Target, a Roadblock/LAMTOR2 domain-containing protein from a Gammaproteobacteria bacterium: MASRTEQINEVLQTLKSDMSDVVASVLVSVDGLVLASQLPPDISQENIGGVVATLLQLTQRAASELRQGAMEQVMIQSEEGFSFIVGASESTFLVVLSKKGSTLGLLMANAKNAARGIAEIM

Starting minibinder, 73 residues: GLDLSFVVYYDEENPNPIIIVVDKKSKMAMIKIVKGSEKDKEKVEEKVRKILEESEDAEDMLEVFEKFREAFK

Predicted starting complex, target first:
Amino acid sequence: MASRTEQINEVLQTLKSDMSDVVASVLVSVDGLVLASQLPPDISQENIGGVVATLLQLTQRAASELRQGAMEQVMIQSEEGFSFIVGASESTFLVVLSKKGSTLGLLMANAKNAARGIAEIM
Amino acid sequence: GLDLSFVVYYDEENPNPIIIVVDKKSKMAMIKIVKGSEKDKEKVEEKVRKILEESEDAEDMLEVFEKFREAFK
């Protein structure tokens, strides 16, 4: 019988196998705790949770300054690629990192589908 | 449609602008990190404002993401 963590890990593995542009994926709590991940060997699980929490805080600060409510989805564009963050449960977020040349619409759709799958497990 | 607003943040020691665009309707945000030496906050903000004006009839944030990718290569 697969544990909840094992089932979530299978969702992350499927996301990566279904979309070759995906480099990494992480399920993170709002306070930076990594609940599950699919990372290449050179990315530290410990460091990525803190980075994600910082990005969510930055997004919330910007939303506050703009008198907006909480954001549910975040796309980060950088020189080296994209990161898409989407809510998976009330207190967790799925983060998907992809390559520079990724098709953004496909990235967002696949990430949202994975997040829904995770929500059903949790 | 979209309900867009934005803010630009600067690092005081090494001003690489961080552009944050939010859409109130979809509750989606974009963070665009601009690698470069543009230090004139007013010029960066003017460029962002122009892009958002050009995005007035966009149907979703994907179109906005693509415009920023093109404009800030």

The site centres on an exposed target strand, E72 to Q77, which pairs backbone to backbone with binder strand 3. On one side, binder strands 1 and 2 cover the target helix bearing L58, A62 and L66. On the other, binder helix 2 meets target M75, F82, L104 and M108. All structures and binding effects here are predictions, not measurements. Substitutions are always in the binder, each made on the working design, the best so far.

## Candidate 1: K32→F

Introducing K32→F is predicted to lower binding. The strand 3 lysine lies against target Q77, whereas phenylalanine only grazes it, and binder F65 loses its backbone hydrogen bond to that glutamine. A flexible, polar side chain probably suits this amide neighbour better than a rigid ring.

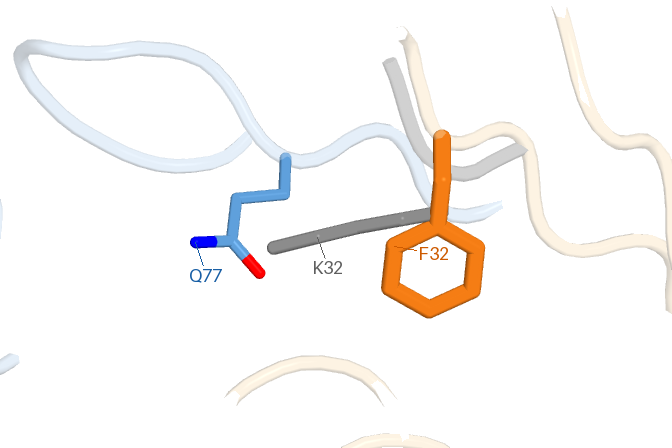
K32→F beside target Q77, with the old side chain gray, the new one orange and the target blue. In every panel, a dashed line is a polar contact in that particular model; a bond that most other predictions lack is treated as absent in the text.

## Candidate 2: A29→V

If A29→V is made, the binder is expected to bind worse. Valine keeps the strand 3 pairing with target Q73 and M75, still meets M71 and adds V74, but binder V7 loses contact with target A62. The branched side chain may prop the binder's sheet away from the target helix.

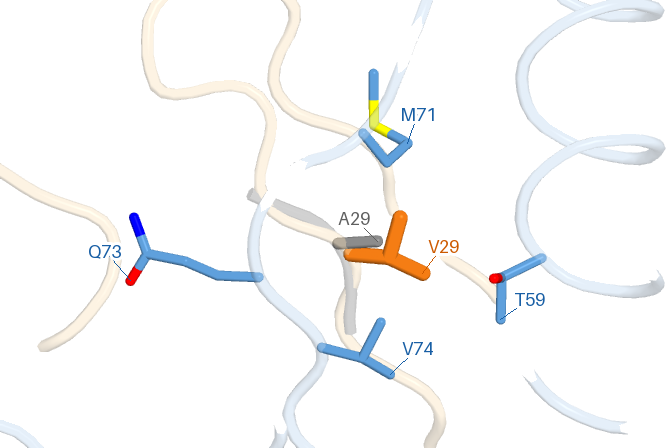
A29→V among target T59, M71, Q73 and V74.

## Candidate 3: V22→N

With V22→N, the modelled binder may well bind less avidly. Valine on strand 2 nestles among target L66, Q68 and M71. Asparagine stays against L66 and M71 and hydrogen-bonds to Q68, but that bond perhaps fails to repay stripping water from an amide in greasy surroundings.

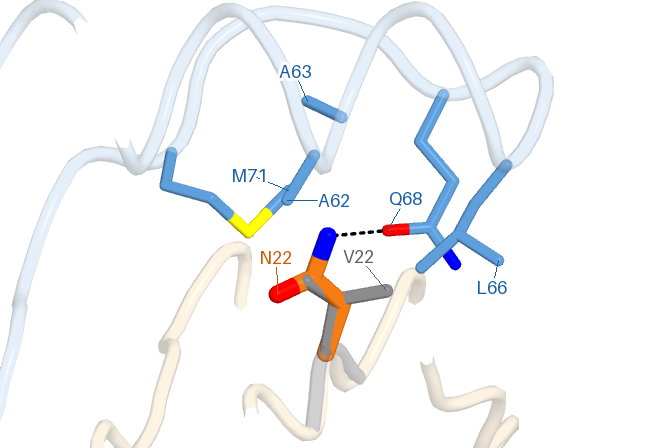
V22→N with target A62, A63, L66, Q68 and M71.

## Candidate 4: E66→D

The E66→D change seems to hurt predicted binding. Either acid on helix 2 only brushes target L104, so the contacts offer no explanation. Aspartate's weaker preference for helices is one possible cause.

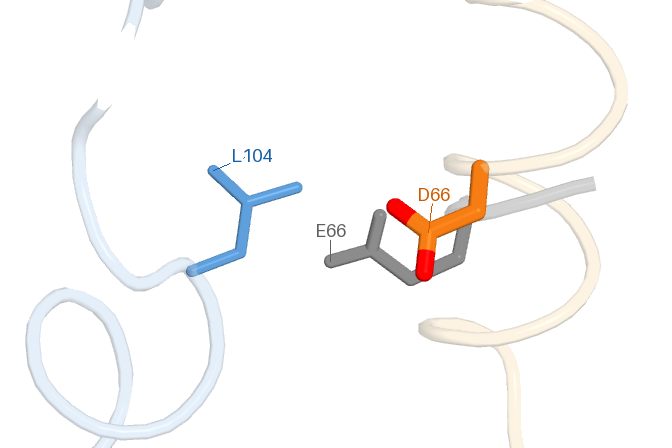
E66→D near target L104.

## Candidate 5: K35→P

Introducing K35→P is predicted to raise binding. In the loop after strand 3, lysine's salt bridge to target E79 gives way to proline resting against the same residue. Binder R69 gains a backbone hydrogen bond to target Q77, while binder V7 eases off target A62. Proline may stiffen the end of the pairing strand enough to outweigh the lost charge pair. This becomes the working design.

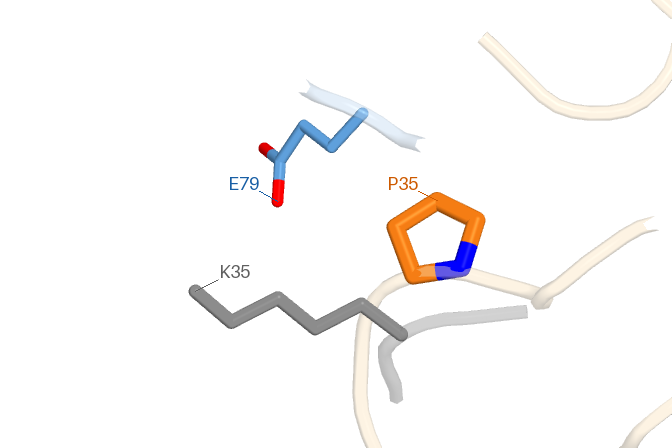
K35→P next to target E79.

## Candidate 6: M28→F

If M28→F is made, the binder is computed to bind worse. Methionine on strand 3 touches target Q73 and M108, and phenylalanine keeps both while adding V74, M75 and F84. The wider contact does not account for the decline, though a rigid ring might crowd a space to which methionine adapts.

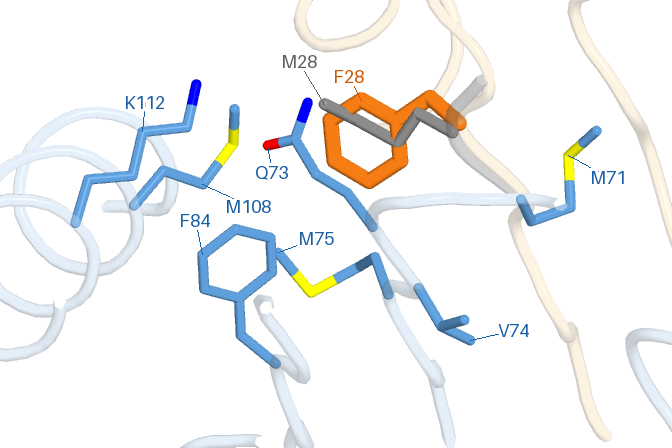
M28→F among target Q73, V74, M75, F84 and M108.

## Candidate 7: K39→E

With K39→E, the binder may well bind less avidly, by prediction. Neither residue at this loop position keeps a lasting contact with the target, so the interface gives no direct reason. Reversing the charge could affect the loop itself or longer-range electrostatics.

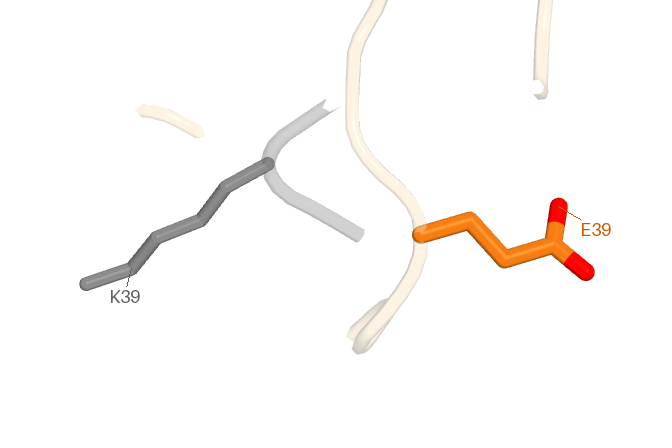
K39→E, with the old binder overlaid on the new pose and no target residue near enough to draw.

## Candidate 8: R69→P

The R69→P change seems to hurt modelled binding badly. Arginine on helix 2 lies along target F82 and L104, hydrogen-bonds to the S102 backbone and uses its own backbone to bond to Q77. Proline keeps none of this, and binder I31 and I33 also lose their pairing with target Q77. Lacking a backbone NH, proline probably distorts the helix and unsettles the neighbouring interface.

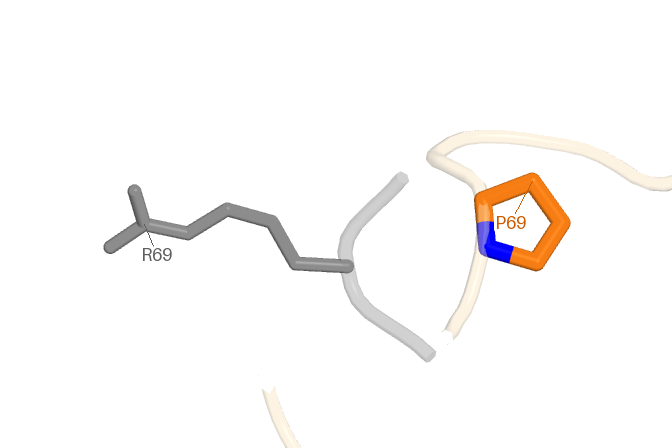
R69→P, with the old binder superposed on the new pose and no target residue within drawing range.

## Candidate 9: I20→A + P35→Y + F65→Y + R69→Y

Introducing I20→A + P35→Y + F65→Y + R69→Y is predicted to lower binding sharply. On strand 2, the small A20 loses target L58 and scarcely reaches A62, while binder Y35 still meets target E79. On helix 2, Y65 picks up target F82 and L104 as Y69 gives them up, along with the S102 bond. Binder I33 also unpairs from target Q77. Thinner hydrophobic cover and frayed pairing are plausible causes, but no single substitution can be blamed.

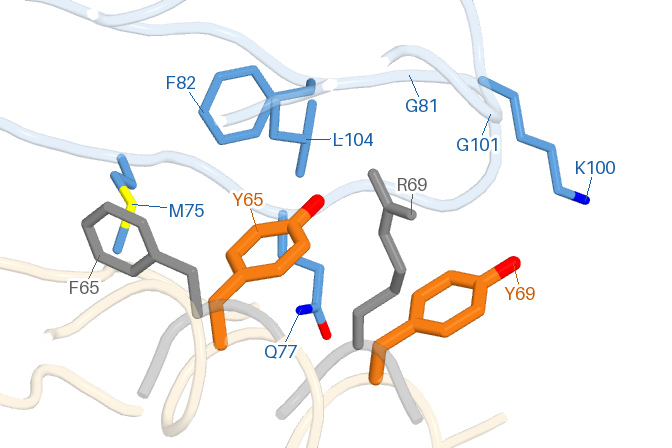
F65→Y + R69→Y with target M75, Q77, F82 and L104.

## Candidate 10: R69→F

If R69→F is made, the binder is expected to bind worse. Phenylalanine preserves the backbone bond to target Q77 and the contact with F82, but loses L104 and the hydrogen bond to S102. A ring apparently replaces only part of what arginine offers, a long nonpolar stem with a hydrogen-bonding tip.

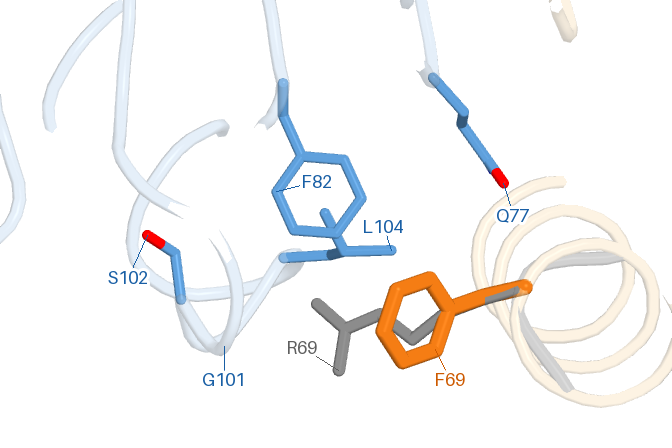
R69→F with target Q77, F82, S102 and L104.

## Candidate 11: V7→A + M28→S + A29→R + K32→R

With V7→A + M28→S + A29→R + K32→R, the modelled binder may well bind far less avidly. It cannot be placed reliably on the target, so its new contacts are unknown. Previously, binder V7 skimmed the target helix, while M28, A29 and K32 met target M108, M71 and Q77 respectively. A long, charged arginine in alanine's space is a suspect, as is losing methionine's bulk, but the effects cannot be separated.

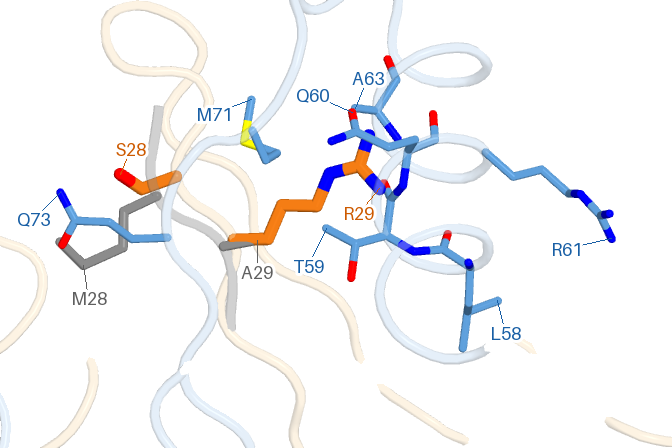
M28→S + A29→R, with the variant overlaid on the earlier design's pose near target L58, T59, M71 and Q73.

## Candidate 12: Y9→N + I33→M + L62→I + R69→K

The Y9→N + I33→M + L62→I + R69→K change seems to hurt computed binding greatly. On strand 1, Y9 covers target L58, A62 and E65 and hydrogen-bonds to E65, whereas N9 merely grazes L58. Binder M33 stays paired but loses target S78, and binder I62 trades target L104 for M108. Binder K69 retains the charge, yet loses target L104 and the S102 bond. Both flanks appear to suffer, with each substitution's share unresolved.

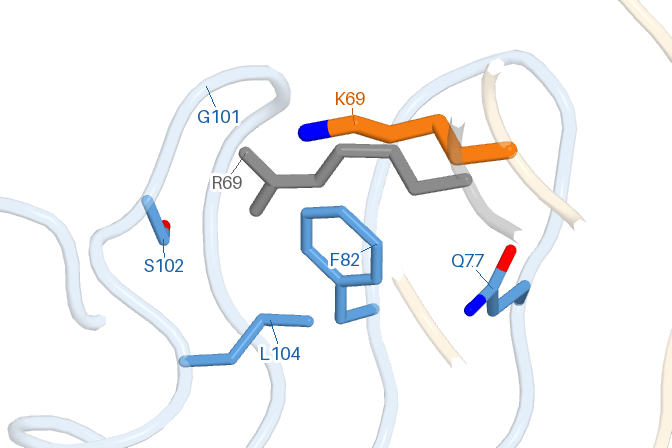
R69→K with target Q77, F82, S102 and L104.

## Candidate 13: D3→S + N16→K + V34→L + I51→V

Introducing D3→S + N16→K + V34→L + I51→V is predicted to raise binding. Binder positions 3, 16 and 34 lie in loops and 51 in helix 1, and only S3 reaches the target, faintly, at Q68. Binder S5 settles against target Q68, binder V22 shifts from target L66 to A63, and binder Y9 no longer rests against target E65. The benefit may be indirect, through the fold or its seating, and cannot be assigned to one substitution. All four join P35 in the working design.

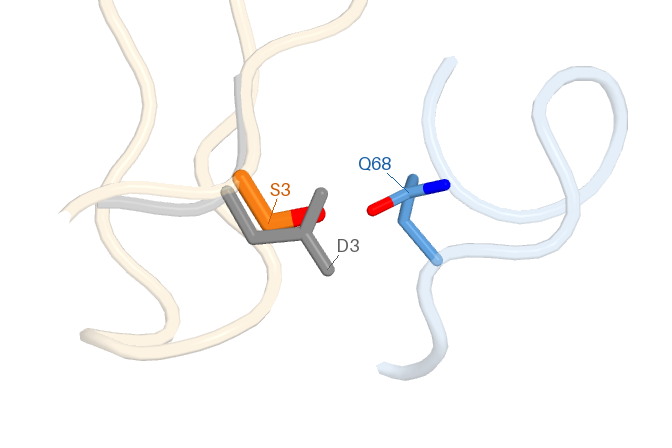
D3→S near target Q68.

## Candidate 14: M28→F

If M28→F is made in this new background, the binder is expected to bind much worse. The ring again adds target V74, M75 and F84 to methionine's contacts. Now binder S5 also loses its hold on target Q68, and binder V22 slips from target A63 back to L66. Extra bulk may undo the seating gained in candidate 13.

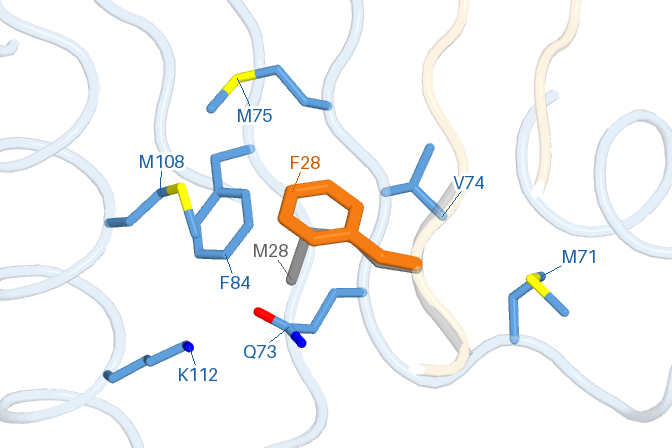
M28→F surrounded by target Q73, V74, M75, F84 and M108.

## Candidate 15: K32→F

With K32→F, the prediction is that the working design may well bind far less avidly. Its lysine now hydrogen-bonds to target Q77, which phenylalanine can only lean against. As in candidate 1, binder F65 loses its backbone bond to target Q77 and binder L62 leaves target G105. Losing the lysine's own bond could explain the larger penalty here.

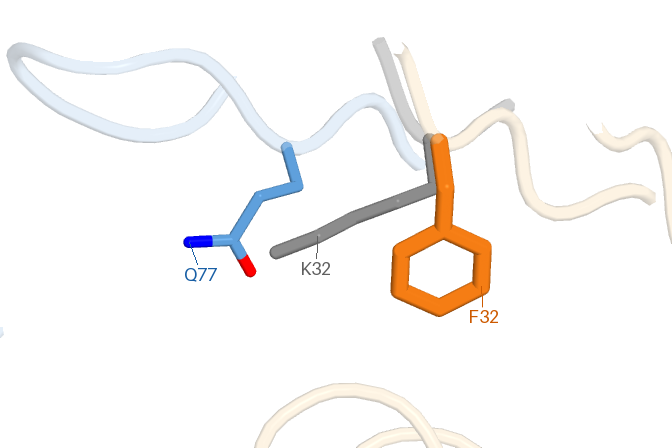
K32→F alongside target Q77.

## Candidate 16: L4→P

The L4→P change seems to do little or nothing to predicted binding. Neither residue on strand 1 engages the target steadily. Shifts elsewhere may cancel out: for example, binder S5 loses its hydrogen bond to target Q68 while the backbone of binder K24 gains one. The working design keeps L4.

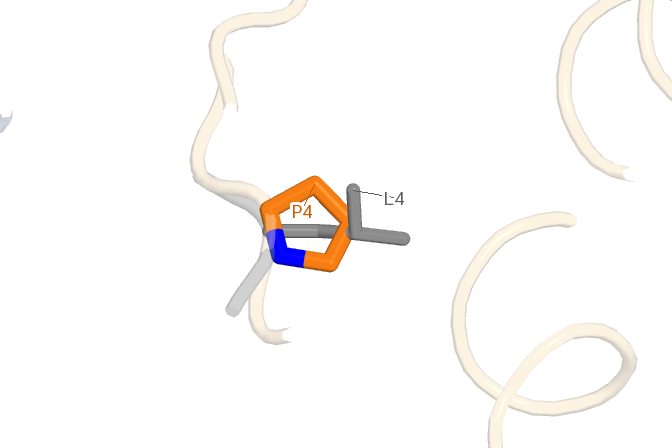
L4→P, with no target residue close enough to show.

## The resulting design

The best design overall is candidate 13, which carries D3→S + N16→K + V34→L + K35→P + I51→V and is predicted to bind better than the start.

Final sequence: GLSLSFVVYYDEENPKPIIIVVDKKSKMAMIKILPGSEKDKEKVEEKVRKVLEESEDAEDMLEVFEKFREAFK

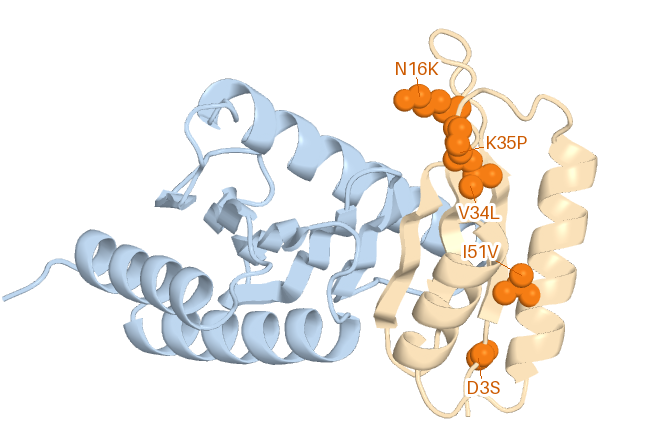
The final complex, with the target pale blue, the binder pale orange and side chains that differ from the start as orange spheres.

## What this target wants

The predictions favor an intact backbone pairing between binder K27, A29, I31 and I33 and the target strand from E72 to Q77. Along it, they prefer a small alanine at binder position 29, a pliable methionine at 28 and a lysine at 32 that can hydrogen-bond to target Q77. Just beyond, proline at 35 does better than a salt-bridging lysine.

The favored flanks are mostly nonpolar. Binder Y9, I20 and V22 cover the target helix, though only V22 is tested alone. Binder L62 and F65 cover target M75, L104 and M108. Arginine is preferred at binder position 69, where no replacement tried keeps both target L104 and the bond to S102.

The predictions argue against phenylalanine at binder positions 28, 32 or 69, extra bulk at 29, asparagine at 22 and especially proline at 69. Added contact does not reliably improve modelled binding, and positions with little or none still matter: E66→D and K39→E are disfavored, while the peripheral substitutions of candidate 13 are favored as a group.